Client: What surface does this nanobody cover on its target, a Zn-ribbon domain-containing OB-fold protein?

Target sequence: MNEKEGSDRELLEITSGEAEHVYYWHCGHYVSKFLLGLRDKKTILGIKCSRCGRVYVPPREVCGRCFATMNEWVDLGTEGTIYAFTVVKLPYIDPNTGKPIKVPRTDIYVKLEGADTCLMHWLDETDEKKISVGAKVRAVFKEHRRGTIHDIECFTQI

Starting nanobody: QVQLQESGGGLVQPGGSLRLSCAASGFTFDFYLMSWVRQAPGEGREWVSSILVDGGIAYYADSVKGRFTIARDNVKNTLYLLMDSLKSDDTAVYYCARGDNILDPDSWGQGTQVTVSS

Folding the sequences together gives this model.
Amino acid sequence: MNEKEGSDRELLEITSGEAEHVYYWHCGHYVSKFLLGLRDKKTILGIKCSRCGRVYVPPREVCGRCFATMNEWVDLGTEGTIYAFTVVKLPYIDPNTGKPIKVPRTDIYVKLEGADTCLMHWLDETDEKKISVGAKVRAVFKEHRRGTIHDIECFTQI
Amino acid sequence: QVQLQESGGGLVQPGGSLRLSCAASGFTFDFYLMSWVRQAPGEGREWVSSILVDGGIAYYADSVKGRFTIARDNVKNTLYLLMDSLKSDDTAVYYCARGDNILDPDSWGQGTQVTVSS
Repeated sequence: MNEKEGSDRELLEITSGEAEHVYYWHCGHYVSKFLLGLRDKKTILGIKCSRCGRVYVPPREVCGRCFATMNEWVDLGTEGTIYAFTVVKLPYIDPNTGKPIKVPRTDIYVKLEGADTCLMHWLDETDEKKISVGAKVRAVFKEHRRGTIHDIECFTQI
Repeated sequence: QVQLQESGGGLVQPGGSLRLSCAASGFTFDFYLMSWVRQAPGEGREWVSSILVDGGIAYYADSVKGRFTIARDNVKNTLYLLMDSLKSDDTAVYYCARGDNILDPDSWGQGTQVTVSS
């Protein structure tokens, strides 16, 4: 048991249902800092390998190229480009809510400026003819944020 | 120990078709996003396609969209790439890759050569 534990910890345990997929592969402190950036600063944090310079989002504890432990945070802001997308038209059961997802929904991989990996999220456009790989996008943040990935409501084309 | 073994490459004429397979072992296959990545002679590795764990959502590079189809069989622990309307630009070594980020795979195999000759 290599845990964590303090009663005065600032970790956002509200990640239990909605951000569960992001949390399972990372130290709680890494995920918590990323989510606090969304909640408190309306910005997307990445982490940079001090050895090879590769910048990851979502953050990782260990670099995938050189296996160095990661500790250099980078403010990636809110803008990037669509690296890949798919418009989901067939509802499936959302494991977080137990209900069918609302369709059509556009799932995107966004390559944020300064990042070497992609962040998966939603796009507010669902007409495939109006979406292009390489299009510029910006994160749209909710007014009332709870420290989850859904503090970003969606990305929008700019 | 993660093992990924690609097969199905070969020599084909432009306009032809191939089906690549990747046999996976040493990990729980249906827990992972799987991808195909290719490397042409003298080039860096280029992401081709990825498929999510349930097989219902797939992503394609623009250069292959509409011509290639990625599929997975979670019972047989096998990833596929169905390639149609092949072009000389598709000539490359194709790698099966495991990872939860399409730009950062954590494992891949030895690759299978696809050659499209005019």

Consultant: It covers strands bearing tyrosines and small side chains, along with neighbouring loops and two arginines. With each chain numbered sequentially, the binder's CDR2 lies against target Ala84 to Val88, while CDR3 reaches target Tyr83, Tyr109, Cys118, Arg54 and Arg60. All structures and outcomes here are computed predictions, untested by experiment. Each mutant is compared with the parent, the best design so far.

Client: Binder Tyr59 rests on target Ala84, Phe85, Thr86 and Tyr109. Binder Asn101 touches target Thr117 and hydrogen-bonds to Cys118's backbone, and binder Ile102 meets target Tyr83 and Tyr109. Do Y59R, N101M and I102L together reduce affinity?

Consultant: Yes, predicted affinity falls sharply, and no reliable pose emerges. Losing both an aromatic ring and a hydrogen-bonding amide may be responsible, but the edits' effects cannot be separated.

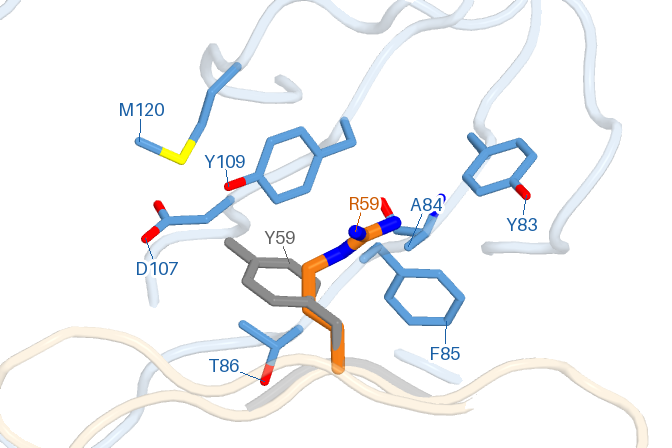
Y59R on the parent's pose near target Phe85 and Tyr109, with the old side chain gray, the new one orange and target residues blue. Each close-up shows one of several predicted models, with close polar atoms joined by dashes; the text follows the consensus of the predictions, so the two can differ.

Client: Binder Ile57 touches target Val88. Binder Leu103 sits among target Tyr83, Lys111, Thr117 and Cys118, its backbone hydrogen-bonded to Arg54. How do I57N and L103F alter the interaction?

Consultant: The predicted interaction is greatly diminished, with no trustworthy placement. Asparagine may be too polar beside the valine, or phenylalanine too bulky for leucine's site.

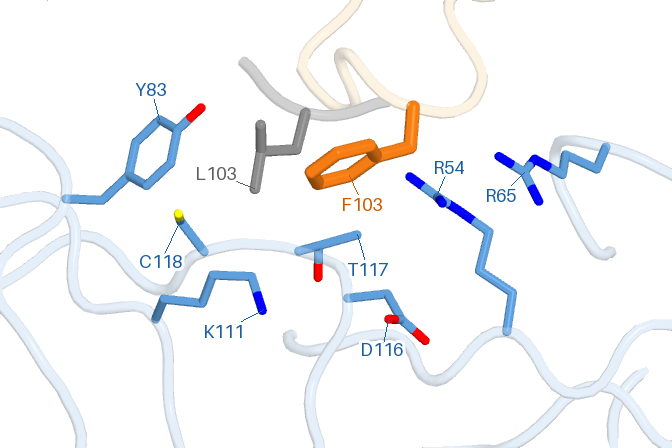
L103F on the parent's pose near target Tyr83, Lys111 and Cys118.

Client: With N101H alone, replacing the amide bonded to target Cys118's backbone, would the complex be more or less stable?

Consultant: Less stable, as modelled, and its contacts are uncertain. Histidine can form hydrogen bonds, but its rigid ring may present them at the wrong angle.

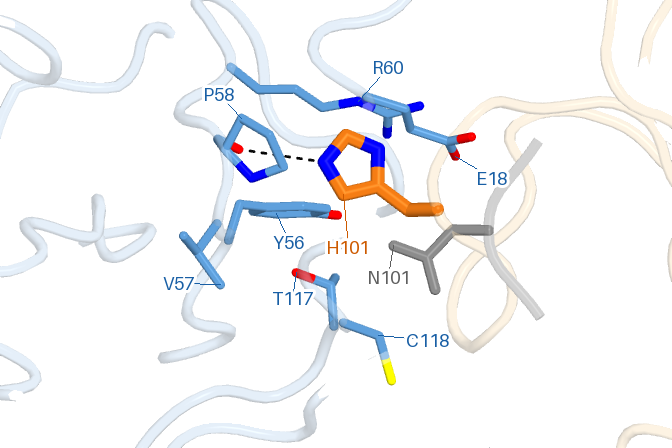
N101H near target Pro58, Thr117 and Cys118.

Client: Binder Leu52, in CDR2, only grazes target Tyr109. Where does L52I stand against the parent?

Consultant: Behind it in predicted binding, without a dependable pose. So faint a contact does not explain the loss.

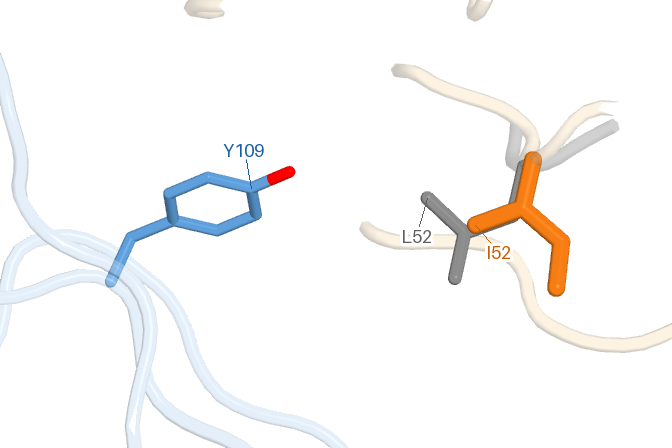
L52I beside target Tyr109.

Client: Is Y59I, replacing the ring that spans target Ala84 to Thr86 and Tyr109, expected to increase affinity?

Consultant: No, a large decrease is expected, and the binding geometry is unresolved. A short, branched side chain probably cannot cover the strand surface as tyrosine's flat ring does.

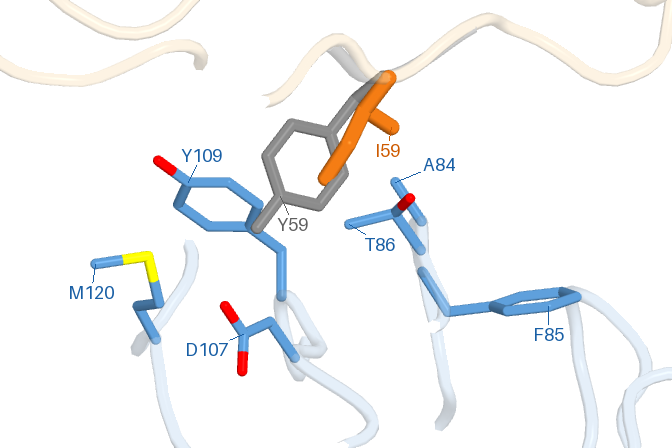
Y59I on the parent's pose near target Phe85, Thr86 and Tyr109.

Client: Suppose that same Y59I comes with I57M, at the contact with target Val88. Is affinity left intact?

Consultant: No, predicted affinity drops, though less steeply than with Y59I alone. Flexible methionine may recover some packing, but there is no firm pose to show it.

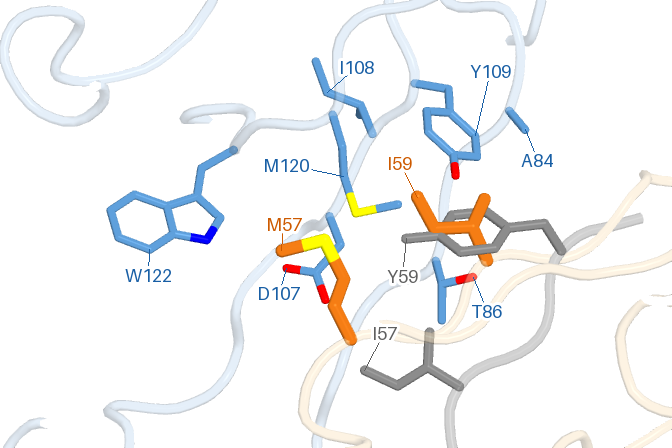
Y59I and I57M near target Thr86, Tyr109 and Met120.

Client: Binder Ile57 meets target Val88, while binder Ile102 and Leu103 share target Tyr83. Do I57N, I102L and L103Y reduce affinity?

Consultant: Yes, heavily in the prediction, which leaves the binder's position unclear. Three aliphatic contacts change in polarity, branching or size, and any of those could spoil the fit.

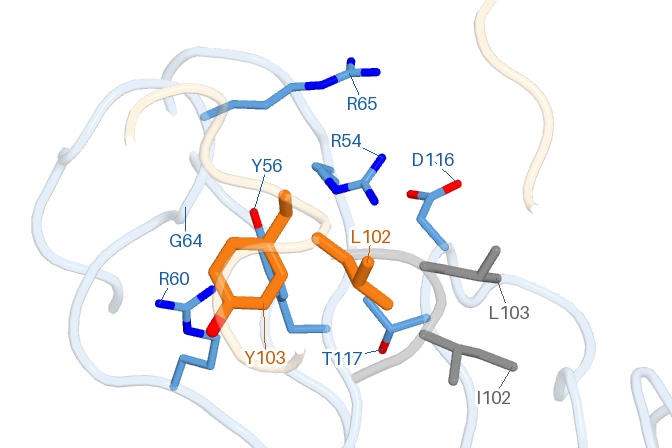
L103Y and I102L on the parent's pose near target Arg54, Tyr56 and Thr117.

Client: Binder Leu52 brushes target Tyr109, and binder Pro105, in CDR3, has no lasting target contact. How does pairing L52I with P105Y alter the interaction?

Consultant: The modelled interaction is greatly enhanced, and this mutant becomes the parent. Ile52 still only brushes the target, and Tyr105 makes no steady contact. However, binder Asn101 shifts its packing from target Thr117 to Tyr109, while binder Asp104 gains Thr117 and loses its salt bridge to target Arg54. Since L52I alone is unfavorable, P105Y seems to matter, by itself or in combination, perhaps because removing proline lets CDR3 resettle.

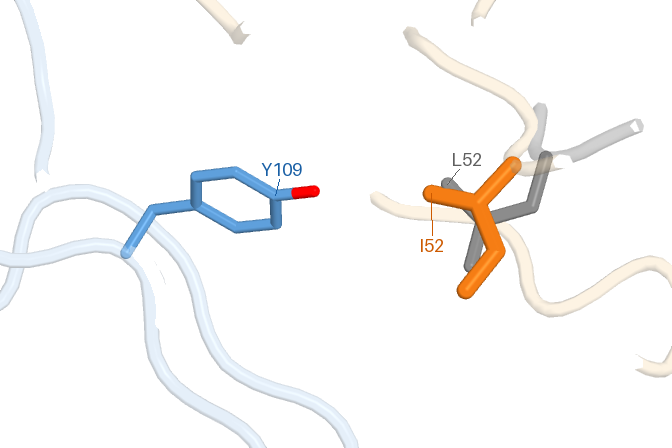
L52I next to target Tyr109.

Client: Binder Ala58's backbone hydrogen-bonds to target Thr86. Binder Asp104 touches target Tyr56 and Thr117 and forms a salt bridge with Arg60, which binder Asp106 skims. Would A58V, D104Y and D106S make the complex more or less stable?

Consultant: Much less stable, by prediction, with no convincing pose. Removing two negative charges near an arginine is a plausible cause, though valine's bulk may contribute.

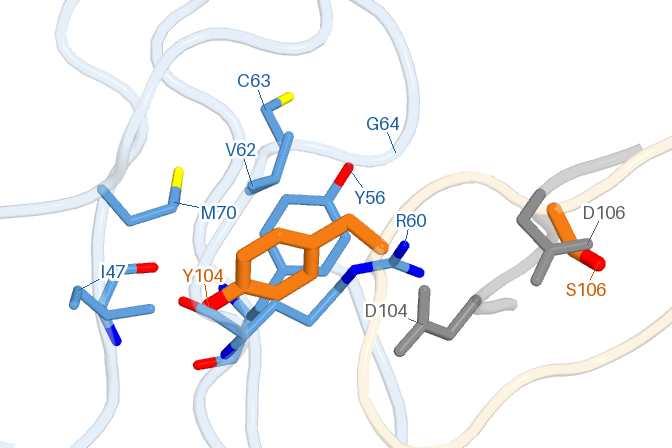
D104Y and D106S on the parent's pose near target Tyr56 and Arg60.

Client: Binder Tyr59 covers the strands around target Phe85, binder Asn101 bonds to target Cys118, and binder Asp104 pairs with target Arg60. Where does a mutant with Y59V, N101F and D104R stand?

Consultant: Far behind the parent in computed binding, its contacts undetermined. It gives up the tyrosine ring and the amide and puts a positive charge near Arg60, all potentially costly.

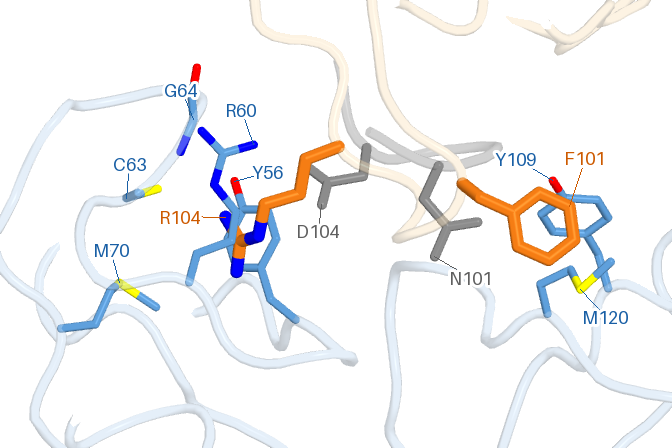
D104R and N101F on the parent's pose near target Arg60 and Tyr109.

Client: Binder Phe31, in CDR1, has no steady contact, binder Asp54 leans on target Tyr92, and binder Asn101 meets target Tyr109 and Cys118. Are F31D, D54S and N101F expected to increase affinity?

Consultant: No, a steep decrease is expected, and no pose is credible. Phenylalanine cannot supply asparagine's side-chain hydrogen bond, which makes it a suspect, although it is not isolated here.

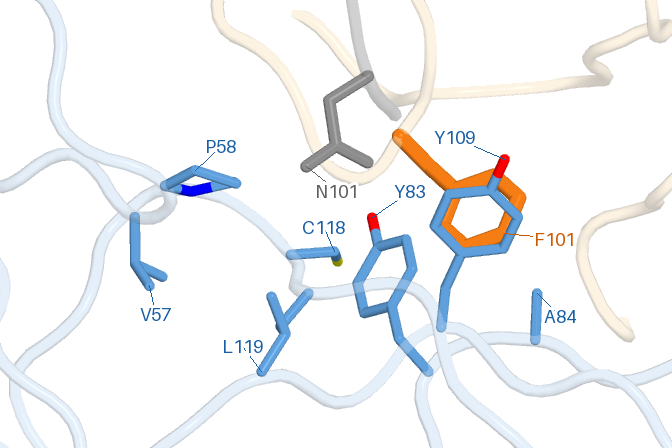
N101F on the parent's pose near target Pro58, Tyr109 and Cys118.

Client: Binder Asp30 and Phe31 lack steady target contacts, and binder Gly55, in CDR2, just reaches target Tyr92. Do D30R, F31D and G55T leave affinity intact?

Consultant: Predicted affinity actually increases, and all three edits pass into the parent. Thr55 now packs against Tyr92, while Arg30 and Asp31 still make no lasting contact. Giving that aromatic ring a side chain to rest on could explain the gain, but the CDR1 edits may help indirectly.

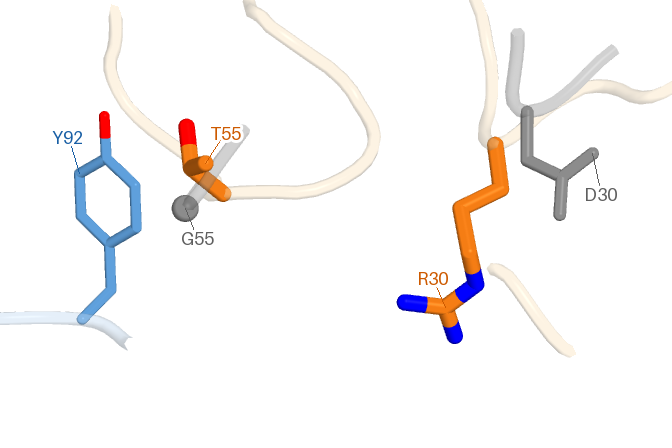
G55T and D30R, with target Tyr92.

Client: Binder Asn101 lies against target Tyr109 and still bonds to Cys118's backbone. How does N101M alone alter the interaction?

Consultant: The computed interaction is severely diminished, with no settled pose. Methionine offers packing but no side-chain hydrogen-bond donor, suggesting that the target backbone here needs a polar partner.

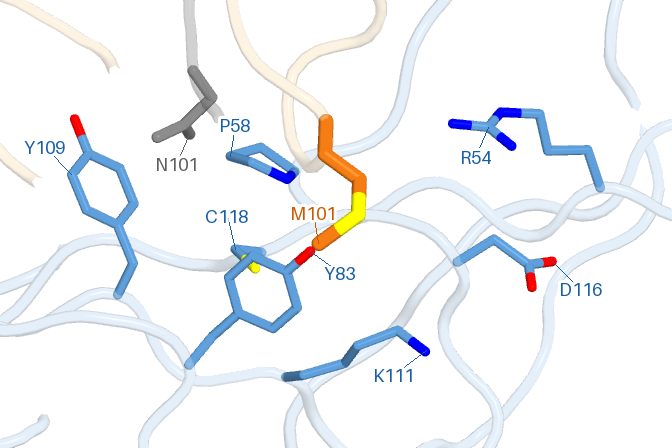
N101M on the parent's pose near target Tyr109 and Cys118.

Client: If N101Q goes into that same site by target Tyr109 and Cys118, is the complex more or less stable?

Consultant: More stable, as predicted, so the edit is kept. Gln101 packs against target Pro58, Tyr109 and Cys118 and hydrogen-bonds to Met120's backbone. Binder Ile102 also gains packing and a backbone-to-backbone hydrogen bond with target Cys118. Glutamine apparently combines extra reach with a flexible amide, which histidine, methionine and phenylalanine all lack.

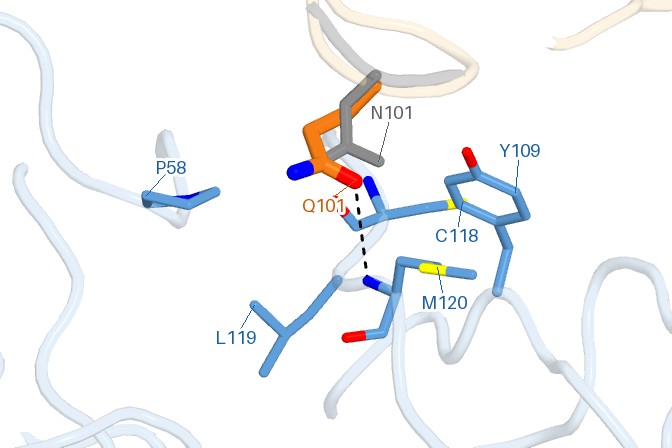
N101Q among target Pro58, Tyr109, Cys118 and Met120.

Client: Binder Ile52 grazes target Tyr109 and Met120, binder Ile57 touches target Thr86, Val88 and Tyr92, and binder Tyr59 spans target Ala84 to Thr86, Asp107 and Tyr109. Where do I52L, I57Q and Y59W leave the design?

Consultant: Far behind the parent in predicted binding. Leu52 grazes only Met120. Gln57 trades the old packing for contact and a hydrogen bond with Asp107, while Trp59 keeps most of tyrosine's contacts, adds Met120 and bonds to Asp107's backbone. The new hydrogen bonds may not repay the lost hydrophobic packing, though no single edit can be blamed.

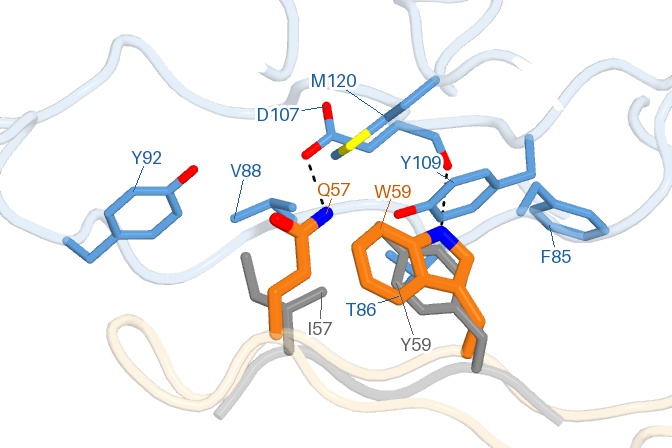
Y59W and I57Q near target Thr86, Val88, Asp107 and Tyr109.

Client: Binder Leu103 nestles against target Tyr83, Lys111 and Cys118, and binder Asp104 holds the salt bridge to target Arg60. Do L103Y and D104Q leave affinity intact?

Consultant: No, modelled affinity drops sharply, and the new contacts are uncertain. Tyrosine may crowd leucine's site, and neutral glutamine cannot form the salt bridge.

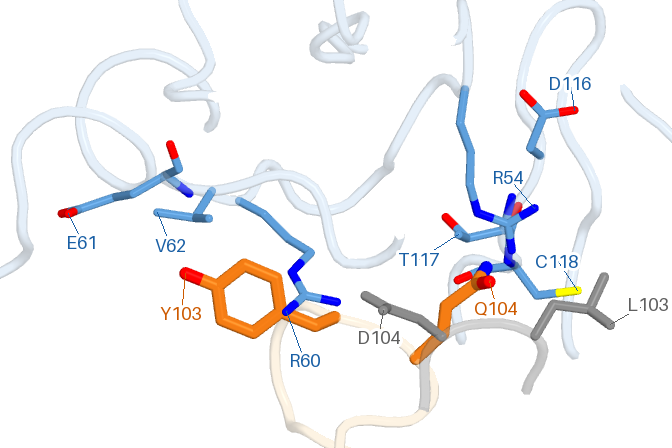
L103Y and D104Q on the parent's pose near target Arg54, Arg60 and Cys118.

Client: Which design is best overall?

Consultant: The one carrying D30R, F31D, L52I, G55T, N101Q and P105Y. It is predicted to bind far better than the start, with a confidently modelled interface.

Final sequence: QVQLQESGGGLVQPGGSLRLSCAASGFTFRDYLMSWVRQAPGEGREWVSSIIVDTGIAYYADSVKGRFTIARDNVKNTLYLLMDSLKSDDTAVYYCARGDQILDYDSWGQGTQVTVSS

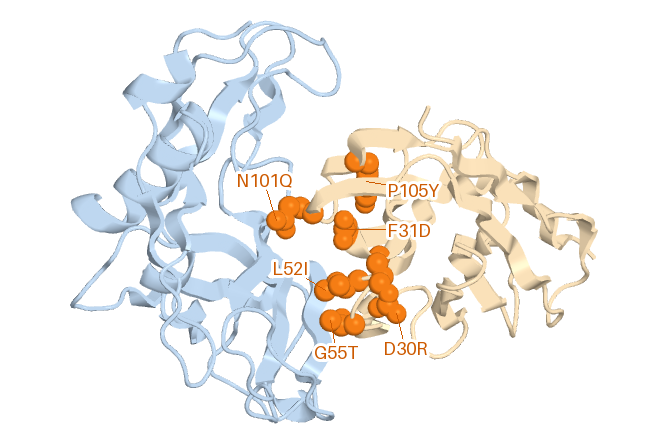
The final complex, with the target pale blue, the binder pale orange and side chains that differ from the start as orange spheres.

Client: What does this target want from a binder?

Consultant: In CDR2, the predictions favor tyrosine at 59 across the target's strands, a hydrophobic side chain at 57 by target Val88, and possibly threonine at 55 against target Tyr92. Framework Trp47 and Asp62 also make contact, though their importance is untested.

In CDR3, they favor an amide at 101, preferably glutamine, to meet the target backbone, followed by aliphatic Ile102 and Leu103 on target Tyr83 and an acidic residue at 104 facing target Arg60. Tyrosine at 105 is favored alongside Ile52, despite making no steady contact.

They disfavor small branched residues at 59 and nonpolar side chains or histidine at 101. On evidence from combined edits only, they also argue against amides at 57, aromatics at 103 and losing the negative charge at 104.